An arginine on a helical face of the target, a protein of the lysozyme inhibitor LprI family, had side chains from two antibody loops gathered around it. The binder was an antibody Fv, with a heavy chain (HC) and a light chain (LC). All structures and binding effects here were computed rather than measured, and they could be mistaken.

The target sequence: MSIRPLFFSTLLLAGTIAPSSAQTQQEMNAEAVAAFTKADKELNEVYAKVLDVLDDEAKEKLKRSQRAWVLFRDSEADFRADAEARGGSMWPLVHEGIRASLTQERVKALKQYLIEDKEK

The starting Fv: VH: QVQLQESGPELVKPGASVKISCKASGYTITDYAMSWVKQSNGKSLEWIGIIFALIGFTNYNQKFKGKATLTVDQASSTAYMQLNSLTSEDSAVYYCVRYEIVYYLFDYWGQGTTLTVSS VL: DIVLTQSPSSIYASLGERVTLTCKASQDVGFYINWFQQKPGKSPKTLIYRTDELADGVPSRFSGGGSGQDYSLTISSLEFEDIGIYYCLQPYVHPFTFGGGTRLEIK

Co-folded model of the target and the binder:
Amino acid sequence: MSIRPLFFSTLLLAGTIAPSSAQTQQEMNAEAVAAFTKADKELNEVYAKVLDVLDDEAKEKLKRSQRAWVLFRDSEADFRADAEARGGSMWPLVHEGIRASLTQERVKALKQYLIEDKEK
Amino acid sequence: QVQLQESGPELVKPGASVKISCKASGYTITDYAMSWVKQSNGKSLEWIGIIFALIGFTNYNQKFKGKATLTVDQASSTAYMQLNSLTSEDSAVYYCVRYEIVYYLFDYWGQGTTLTVSS
Amino acid sequence: DIVLTQSPSSIYASLGERVTLTCKASQDVGFYINWFQQKPGKSPKTLIYRTDELADGVPSRFSGGGSGQDYSLTISSLEFEDIGIYYCLQPYVHPFTFGGGTRLEIK
């Protein structure tokens, strides 16, 4: 079995100037915004489902908790993005990446309240 | 019922200051942020700033830094906006609006305070 | 600052007509557009948040849509009470910014 070097080597060498190496900062920033937005939509879906299974007192506690958590998430992202990239073109990318990561962890945390418990 | 009740109309002279109030009822005022909005000539809307009273955080539109100061008095359930060094350009209707950060939502608006700055 | 450009500036439409308003953002606003209505002499009333979610008490003839930089508000069947000015708002990136408004009137 032989690999034809011309096709593989030629395509791979042309591919080493791949679109990823040509990707602009603006395109990377837009992708990061989209990733955060997707995570935030999932969070809001899970949050709504958890609210639906809580009594009135617990709903109010979760609403307060969630408002405080969103403020924390956005403030933490501001702090960490400044620590890495204040004033630079990378700041939006870092900021949105941190927000996406924190949001994904919150989704996991809230989903624990939706797990059907057969062992009550 | 959530309600935001603003103070009444103000007629003031150039160079004066004014303090507009926004009394919140139907919720605990520190549980939500309060934002303030300027409407000029019944059309142009500008965001002035926001206050998260629970943690003492404010952020202002750069255009209004030094012009506006936002505070909240929890005991009276009232948000305040002070406008300084008034000119005719400050004549407008000013709204308080509650901000639900979870949804990035302006959910309840005050009735507006008309400010007229006239010599 | 993020610029929100609304079009058209005015709509003249008949009762029962389907009406669509647009709002174009100068950059991606993360799906967090609010729409609000201001009737003559009244304070604003929020209709839509997060692009397509109806605020409490808003009639189902209102709907929102869009993504990225391009957003719309639709009234499926125009009623007389719908006269007023409609604004889009991005309350996501500081400073929060507003569209210039679309005036809706009955022919």

Numbering runs sequentially along each chain. Binder residues are marked HC or LC, and unmarked residues belong to the target. Our arginine was Arg67, met by HC Asp31 and Tyr32 from CDR-H1 and by HC Glu100, Ile101 and Val102 from CDR-H3. Each mutant was compared with the parent sequence, meaning the best design up to that point.

## HC Glu100Val and Tyr103Trp

Together, HC Glu100Val and Tyr103Trp left the Fv a weaker predicted binder. In CDR-H3, HC Glu100 had formed a salt bridge with Arg67, while HC Tyr103 lay against Asn44 and Tyr47. Valine cannot pair with a charge, and tryptophan needs more room than tyrosine. Either could have mattered, but the mutant could not be placed reliably on the target, and we kept the parent.

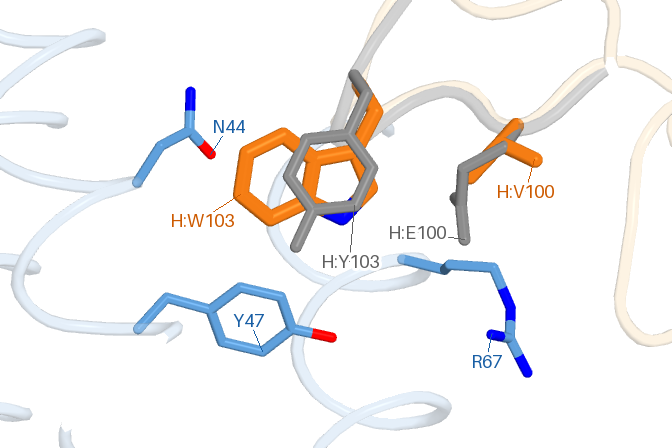
HC Glu100Val and Tyr103Trp are overlaid on the parent's pose near Asn44, Tyr47 and Arg67, with old side chains gray, new ones orange and target residues blue. Throughout, dashed lines are the polar contacts of just the one model drawn; the text follows the consensus of the predictions, so the two can differ.

## HC Val102Gly

The mutant bearing HC Val102Gly was predicted to engage the target far less tightly than the parent did. The valine had nestled against Tyr47, Gln66 and Arg67. No dependable pose emerged for glycine, which presumably left that space empty and may also have loosened the loop.

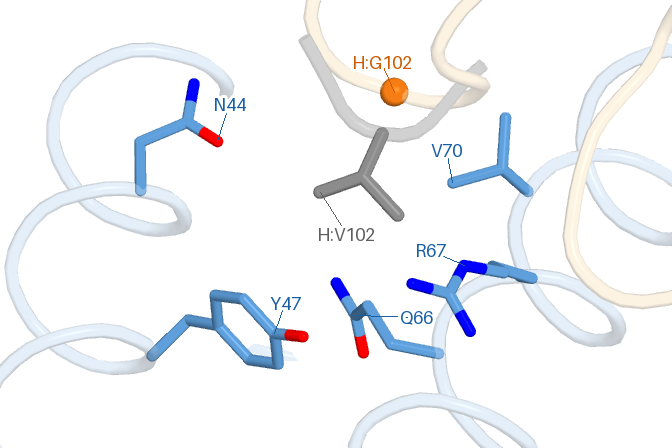
HC Val102Gly is shown with Tyr47, Gln66, Arg67 and their neighbours.

## HC Val102Asp

Compared with the parent, HC Val102Asp showed a large loss of computed affinity, again without a trustworthy pose. You might expect an acid to suit nearby Arg67, but burying a carboxylate means stripping away its water. This spot probably favored nonpolar bulk, and the valine stayed.

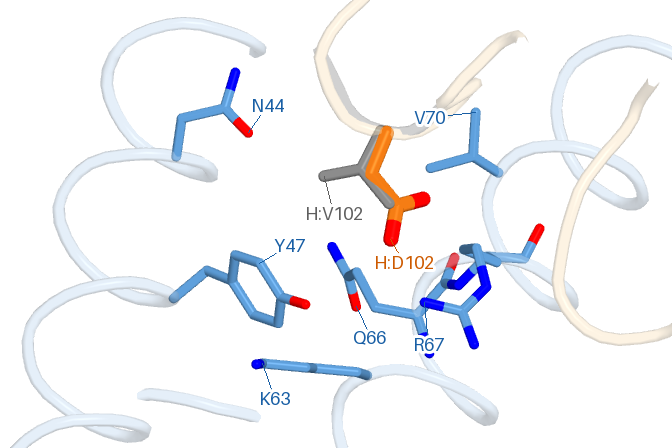
HC Val102Asp is overlaid on the parent's pose beside Tyr47, Gln66 and Arg67.

## HC Tyr104Ser and LC Tyr92His

When HC Tyr104Ser and LC Tyr92His were introduced, predicted binding weakened. HC Tyr104 had hydrogen-bonded to Arg73, Asp74 and Arg99, whereas the short serine held no lasting contact. In CDR-L3, LC His92 kept the tyrosine's hydrogen bond to Glu96 but gave up Phe36 and Arg99. HC Tyr103 also lost touch with Asn44, and LC Asp28 with Val33. We could not divide the cost between the substitutions, and neither was kept.

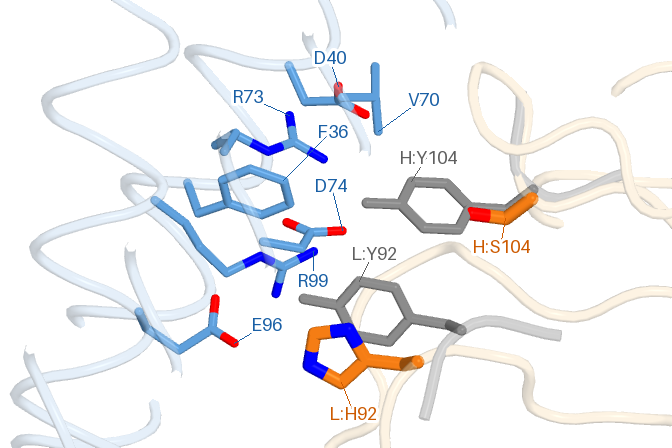
HC Tyr104Ser and LC Tyr92His are shown with Phe36, Arg73, Asp74, Glu96 and Arg99.

## HC Phe52Tyr

HC Phe52Tyr appeared to improve binding in the model. This CDR-H2 ring rested on Leu71 both before and after. The added hydroxyl may have suited a partly exposed position, but it found no target partner, so the contacts did not explain the gain. This mutant became the parent sequence.

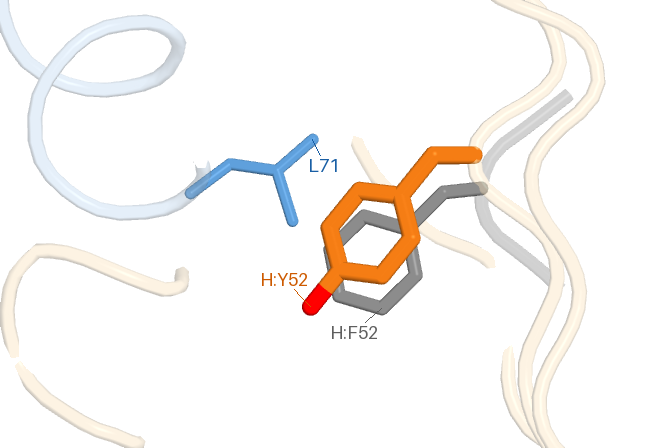
HC Phe52Tyr is shown beside Leu71.

## LC Tyr32Phe

LC Tyr32Phe was a predicted loss for binding. The CDR-L1 ring still leaned on Phe36 and Asp40, but without its hydroxyl it could no longer hydrogen-bond to Asp40. A carboxylate covered by a ring generally benefits from a donor, which is probably why tyrosine fared better. We kept it.

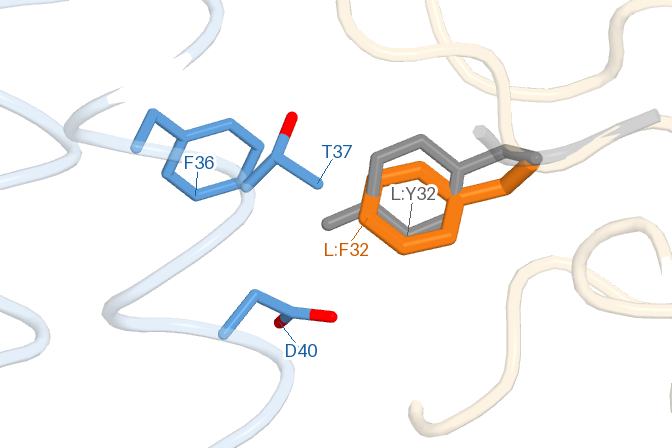
LC Tyr32Phe is shown with Phe36, Thr37 and Asp40.

## LC Val93Ile and Phe96Leu

LC Val93Ile with Phe96Leu left the Fv a weaker binder by prediction, and both were dropped. Neither CDR-L3 position touched the target consistently, before or after. The contacts offered no explanation, though a change in how the loop was supported is conceivable.

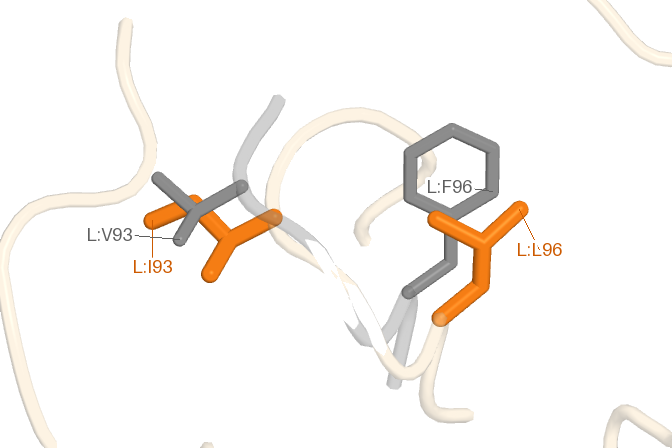
LC Val93Ile and Phe96Leu are shown, with no target residue near enough to draw.

## HC Ile101Asp

The Fv bearing HC Ile101Asp was modelled as engaging the target less tightly than the parent. Isoleucine had spanned Arg67, Val70 and Leu71; aspartate let go of Leu71 and formed no salt bridge with Arg67. Elsewhere, HC Tyr104 lost its hydrogen bond to Asp74, HC Asp31 its packing on Arg64, and LC Phe31 its packing on Thr37. A short, charged group seemed ill suited to this greasy patch, and we set it aside.

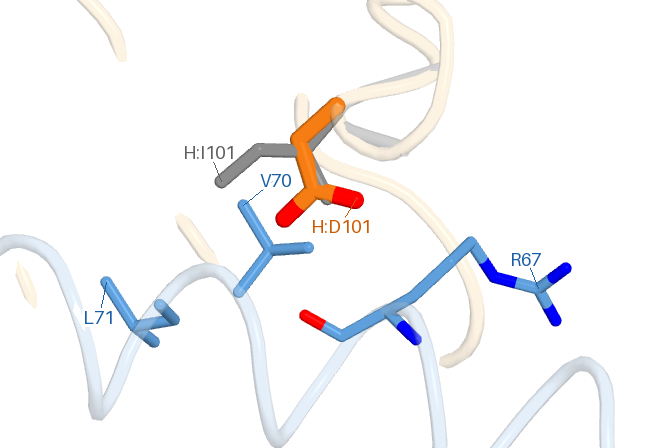
HC Ile101Asp is shown with Arg67, Val70 and Leu71.

## HC Ile101Trp

Relative to the parent, HC Ile101Trp showed a steep fall in predicted affinity. Tryptophan retained the isoleucine's partners and even added a hydrogen bond to the Arg67 backbone. But look at the neighbours: HC Val102 came off Tyr47, HC Tyr104 lost its bond to Asp74, and LC Tyr92 stopped packing on Arg99. The bulky ring probably won its own contacts by displacing others, so isoleucine remained.

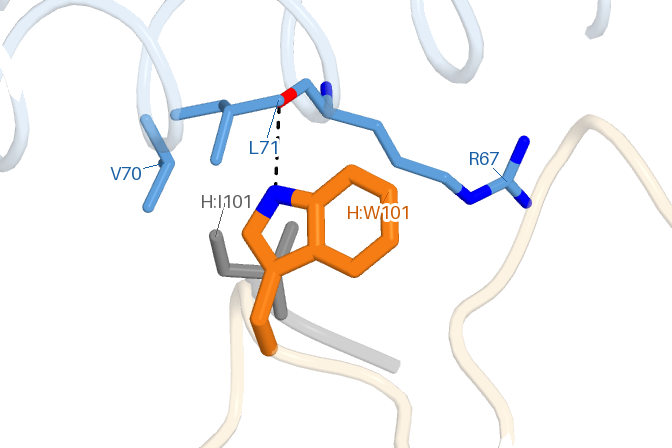
HC Ile101Trp is shown against Arg67, Val70 and Leu71.

## LC Arg50Lys

With LC Arg50Lys introduced, binding was expected to weaken. The CDR-L2 arginine had lain against Asn44, which lysine only grazed. Since the charge was unchanged, arginine's reach and broad, flat tip were the likely advantage, and we retained it.

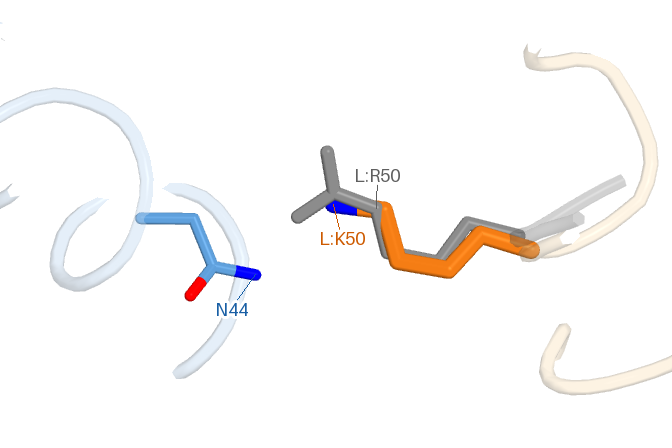
LC Arg50Lys is shown next to Asn44.

## HC Val102Ile and LC Tyr92His

HC Val102Ile with LC Tyr92His appeared to have essentially no effect on computed binding. Isoleucine preserved the valine's contacts with Tyr47, Gln66 and Arg67, consistent with a preference for branched, nonpolar residues there. LC His92 still hydrogen-bonded to Arg99, but lost the Glu96 bond and the packing on Phe36 and Arg99. Opposing effects could have cancelled, and the parent stood.

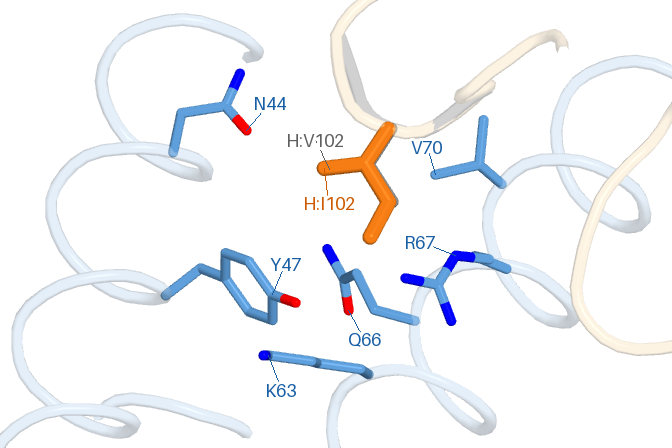
HC Val102Ile is shown with Tyr47, Gln66, Arg67 and surrounding residues.

## HC Tyr52Ser

HC Tyr52Ser was a large predicted loss for binding. Serine made no sustained contact where tyrosine had covered Leu71, and HC Asp31 no longer packed on Arg64. Taken with the phenylalanine result, this suggested that a hydroxyl was useful here only on a ring that reached the leucine. Tyrosine stayed.

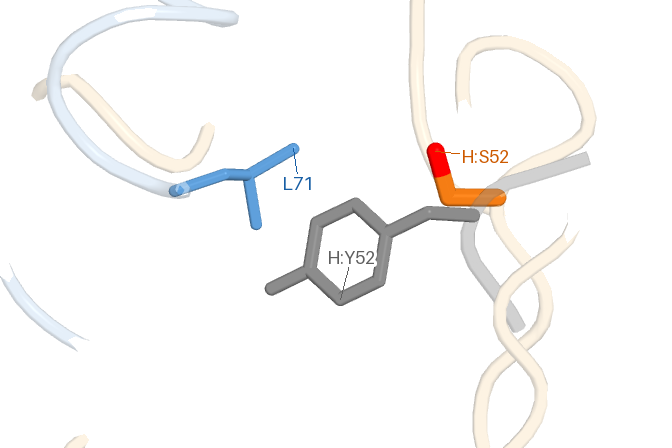
HC Tyr52Ser is shown near Leu71.

## HC Ile101Leu

HC Ile101Leu left the Fv a weaker binder in the calculation. Leucine held Val70 and Leu71 but not Arg67, and LC Tyr92 lost its packing on Arg99. As with aspartate and tryptophan, the bond from HC Tyr104 to Asp74 disappeared. Leucine merely moves isoleucine's branch, so exact shape seemed to matter, perhaps for seating the whole loop. We stayed with isoleucine.

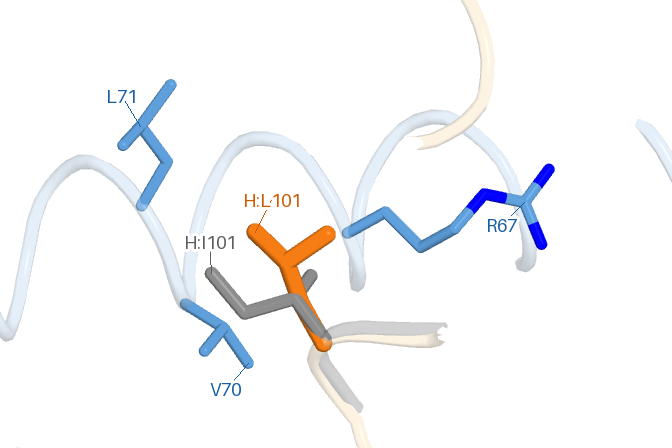
HC Ile101Leu is shown with Arg67, Val70 and Leu71.

## HC Leu54Glu

The mutant bearing HC Leu54Glu was predicted to engage the target more tightly than the parent, and replaced it. Neither residue at this CDR-H2 position made persistent target contact, and HC Asp31 actually lost its packing on Arg64, though their salt bridge survived. The contacts did not account for the gain; longer-range attraction to the target's arginines is one guess.

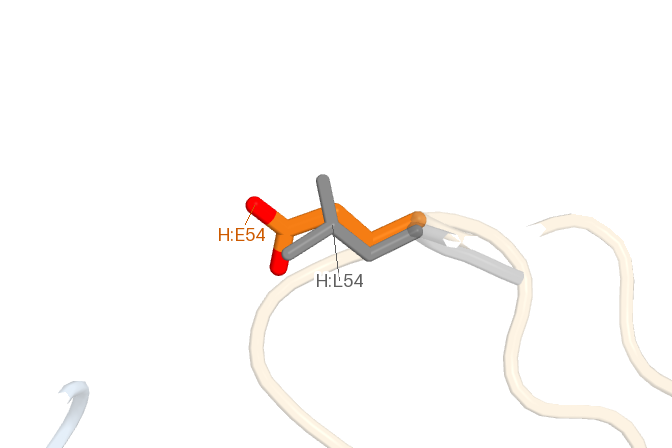
HC Leu54Glu is shown, with no target residue within drawing range.

## HC Asp31Glu

In comparison to the parent, HC Asp31Glu showed a loss of modelled affinity. The backbone hydrogen bond to Arg67 persisted, but the longer acid switched its salt bridge from Arg64 to Arg67. That arginine already had HC Glu100, so the trade was plausibly a poor one. We kept aspartate.

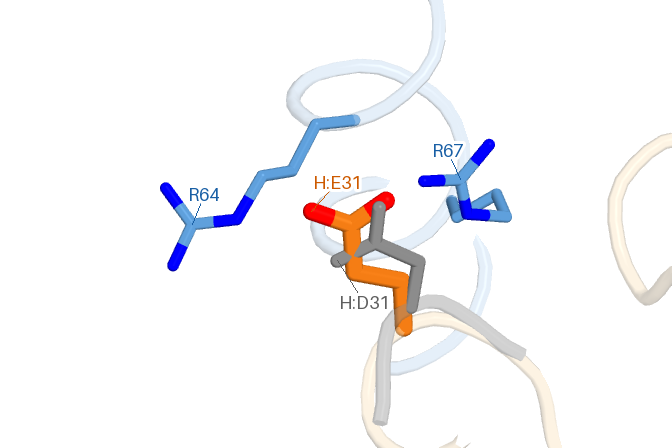
HC Asp31Glu is shown with Arg64 and Arg67.

## LC Phe31Ile and Tyr92His

When LC Phe31Ile and Tyr92His went in together, predicted binding improved, and both entered the parent sequence. In CDR-L1, isoleucine sat against Thr37 and Lys41, as phenylalanine had. LC His92 kept the hydrogen bond to Arg99, while shedding the packing on it and the bond to Glu96. No new contact explained the gain. The histidine had now appeared in weaker, equal and stronger predicted binders, never alone, so neither substitution could take the credit.

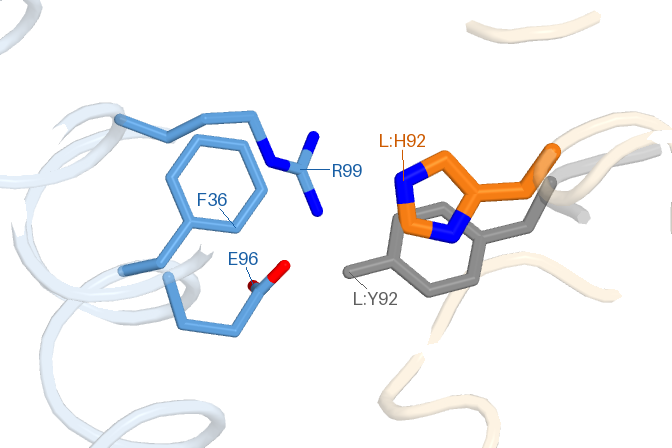
LC Tyr92His is shown with Phe36, Glu96 and Arg99.

## LC Thr51Ala

LC Thr51Ala appeared to make little difference to predicted binding. Neither side chain at this CDR-L2 position had a stable hold on the target, so there was probably little to gain or lose. Threonine was retained.

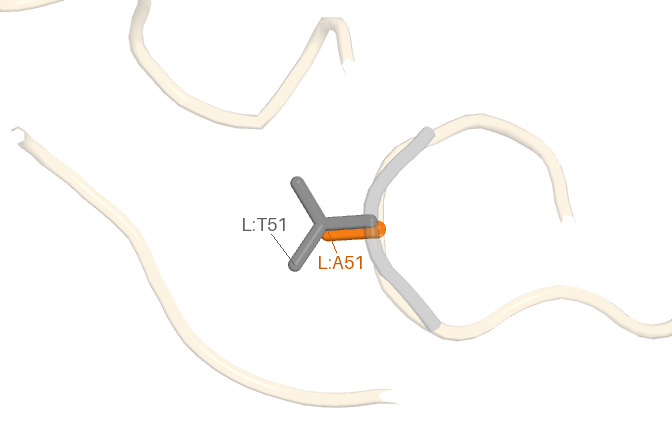
LC Thr51Ala is shown, with no target residue close enough to appear.

## The design and its target

The best design carried HC Phe52Tyr and Leu54Glu with LC Phe31Ile and Tyr92His. It was predicted to bind far better than the starting Fv, with a confidently modelled interface.

Its sequence: VH: QVQLQESGPELVKPGASVKISCKASGYTITDYAMSWVKQSNGKSLEWIGIIYAEIGFTNYNQKFKGKATLTVDQASSTAYMQLNSLTSEDSAVYYCVRYEIVYYLFDYWGQGTTLTVSS VL: DIVLTQSPSSIYASLGERVTLTCKASQDVGIYINWFQQKPGKSPKTLIYRTDELADGVPSRFSGGGSGQDYSLTISSLEFEDIGIYYCLQPHVHPFTFGGGTRLEIK

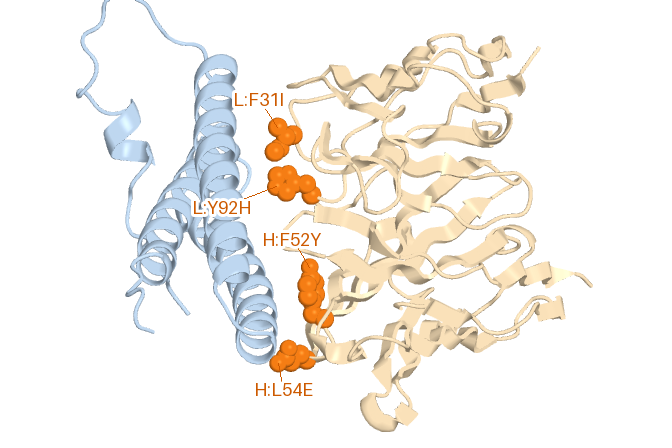
The whole final complex is shown with the target pale blue, the binder pale orange and the side chains that differ from the start as orange spheres.

So what did this target want? The predictions favored a closely fitted CDR-H3: isoleucine at HC 101 across Arg67, Val70 and Leu71, and valine, or possibly isoleucine, at HC 102 against Tyr47 and Gln66. They also supported keeping HC Glu100 on Arg67, HC Tyr103 on Asn44 and Tyr47, and HC Tyr104 bonded to Arg73, Asp74 and Arg99, although these were only changed in pairs.

Around that core, they favored tyrosine at HC 52 over Leu71, the shorter acid at HC 31 for Arg64, a tyrosine hydroxyl at LC 32 for Asp40, and arginine at LC 50 against Asn44. HC Glu54, and LC Ile31 together with LC His92, were preferred for reasons that remained unclear.

They argued against acids at HC 101 or 102, extra bulk at HC 101, and very small residues at HC 52 or 102. Even conservative swaps were disfavored where they cost an existing contact.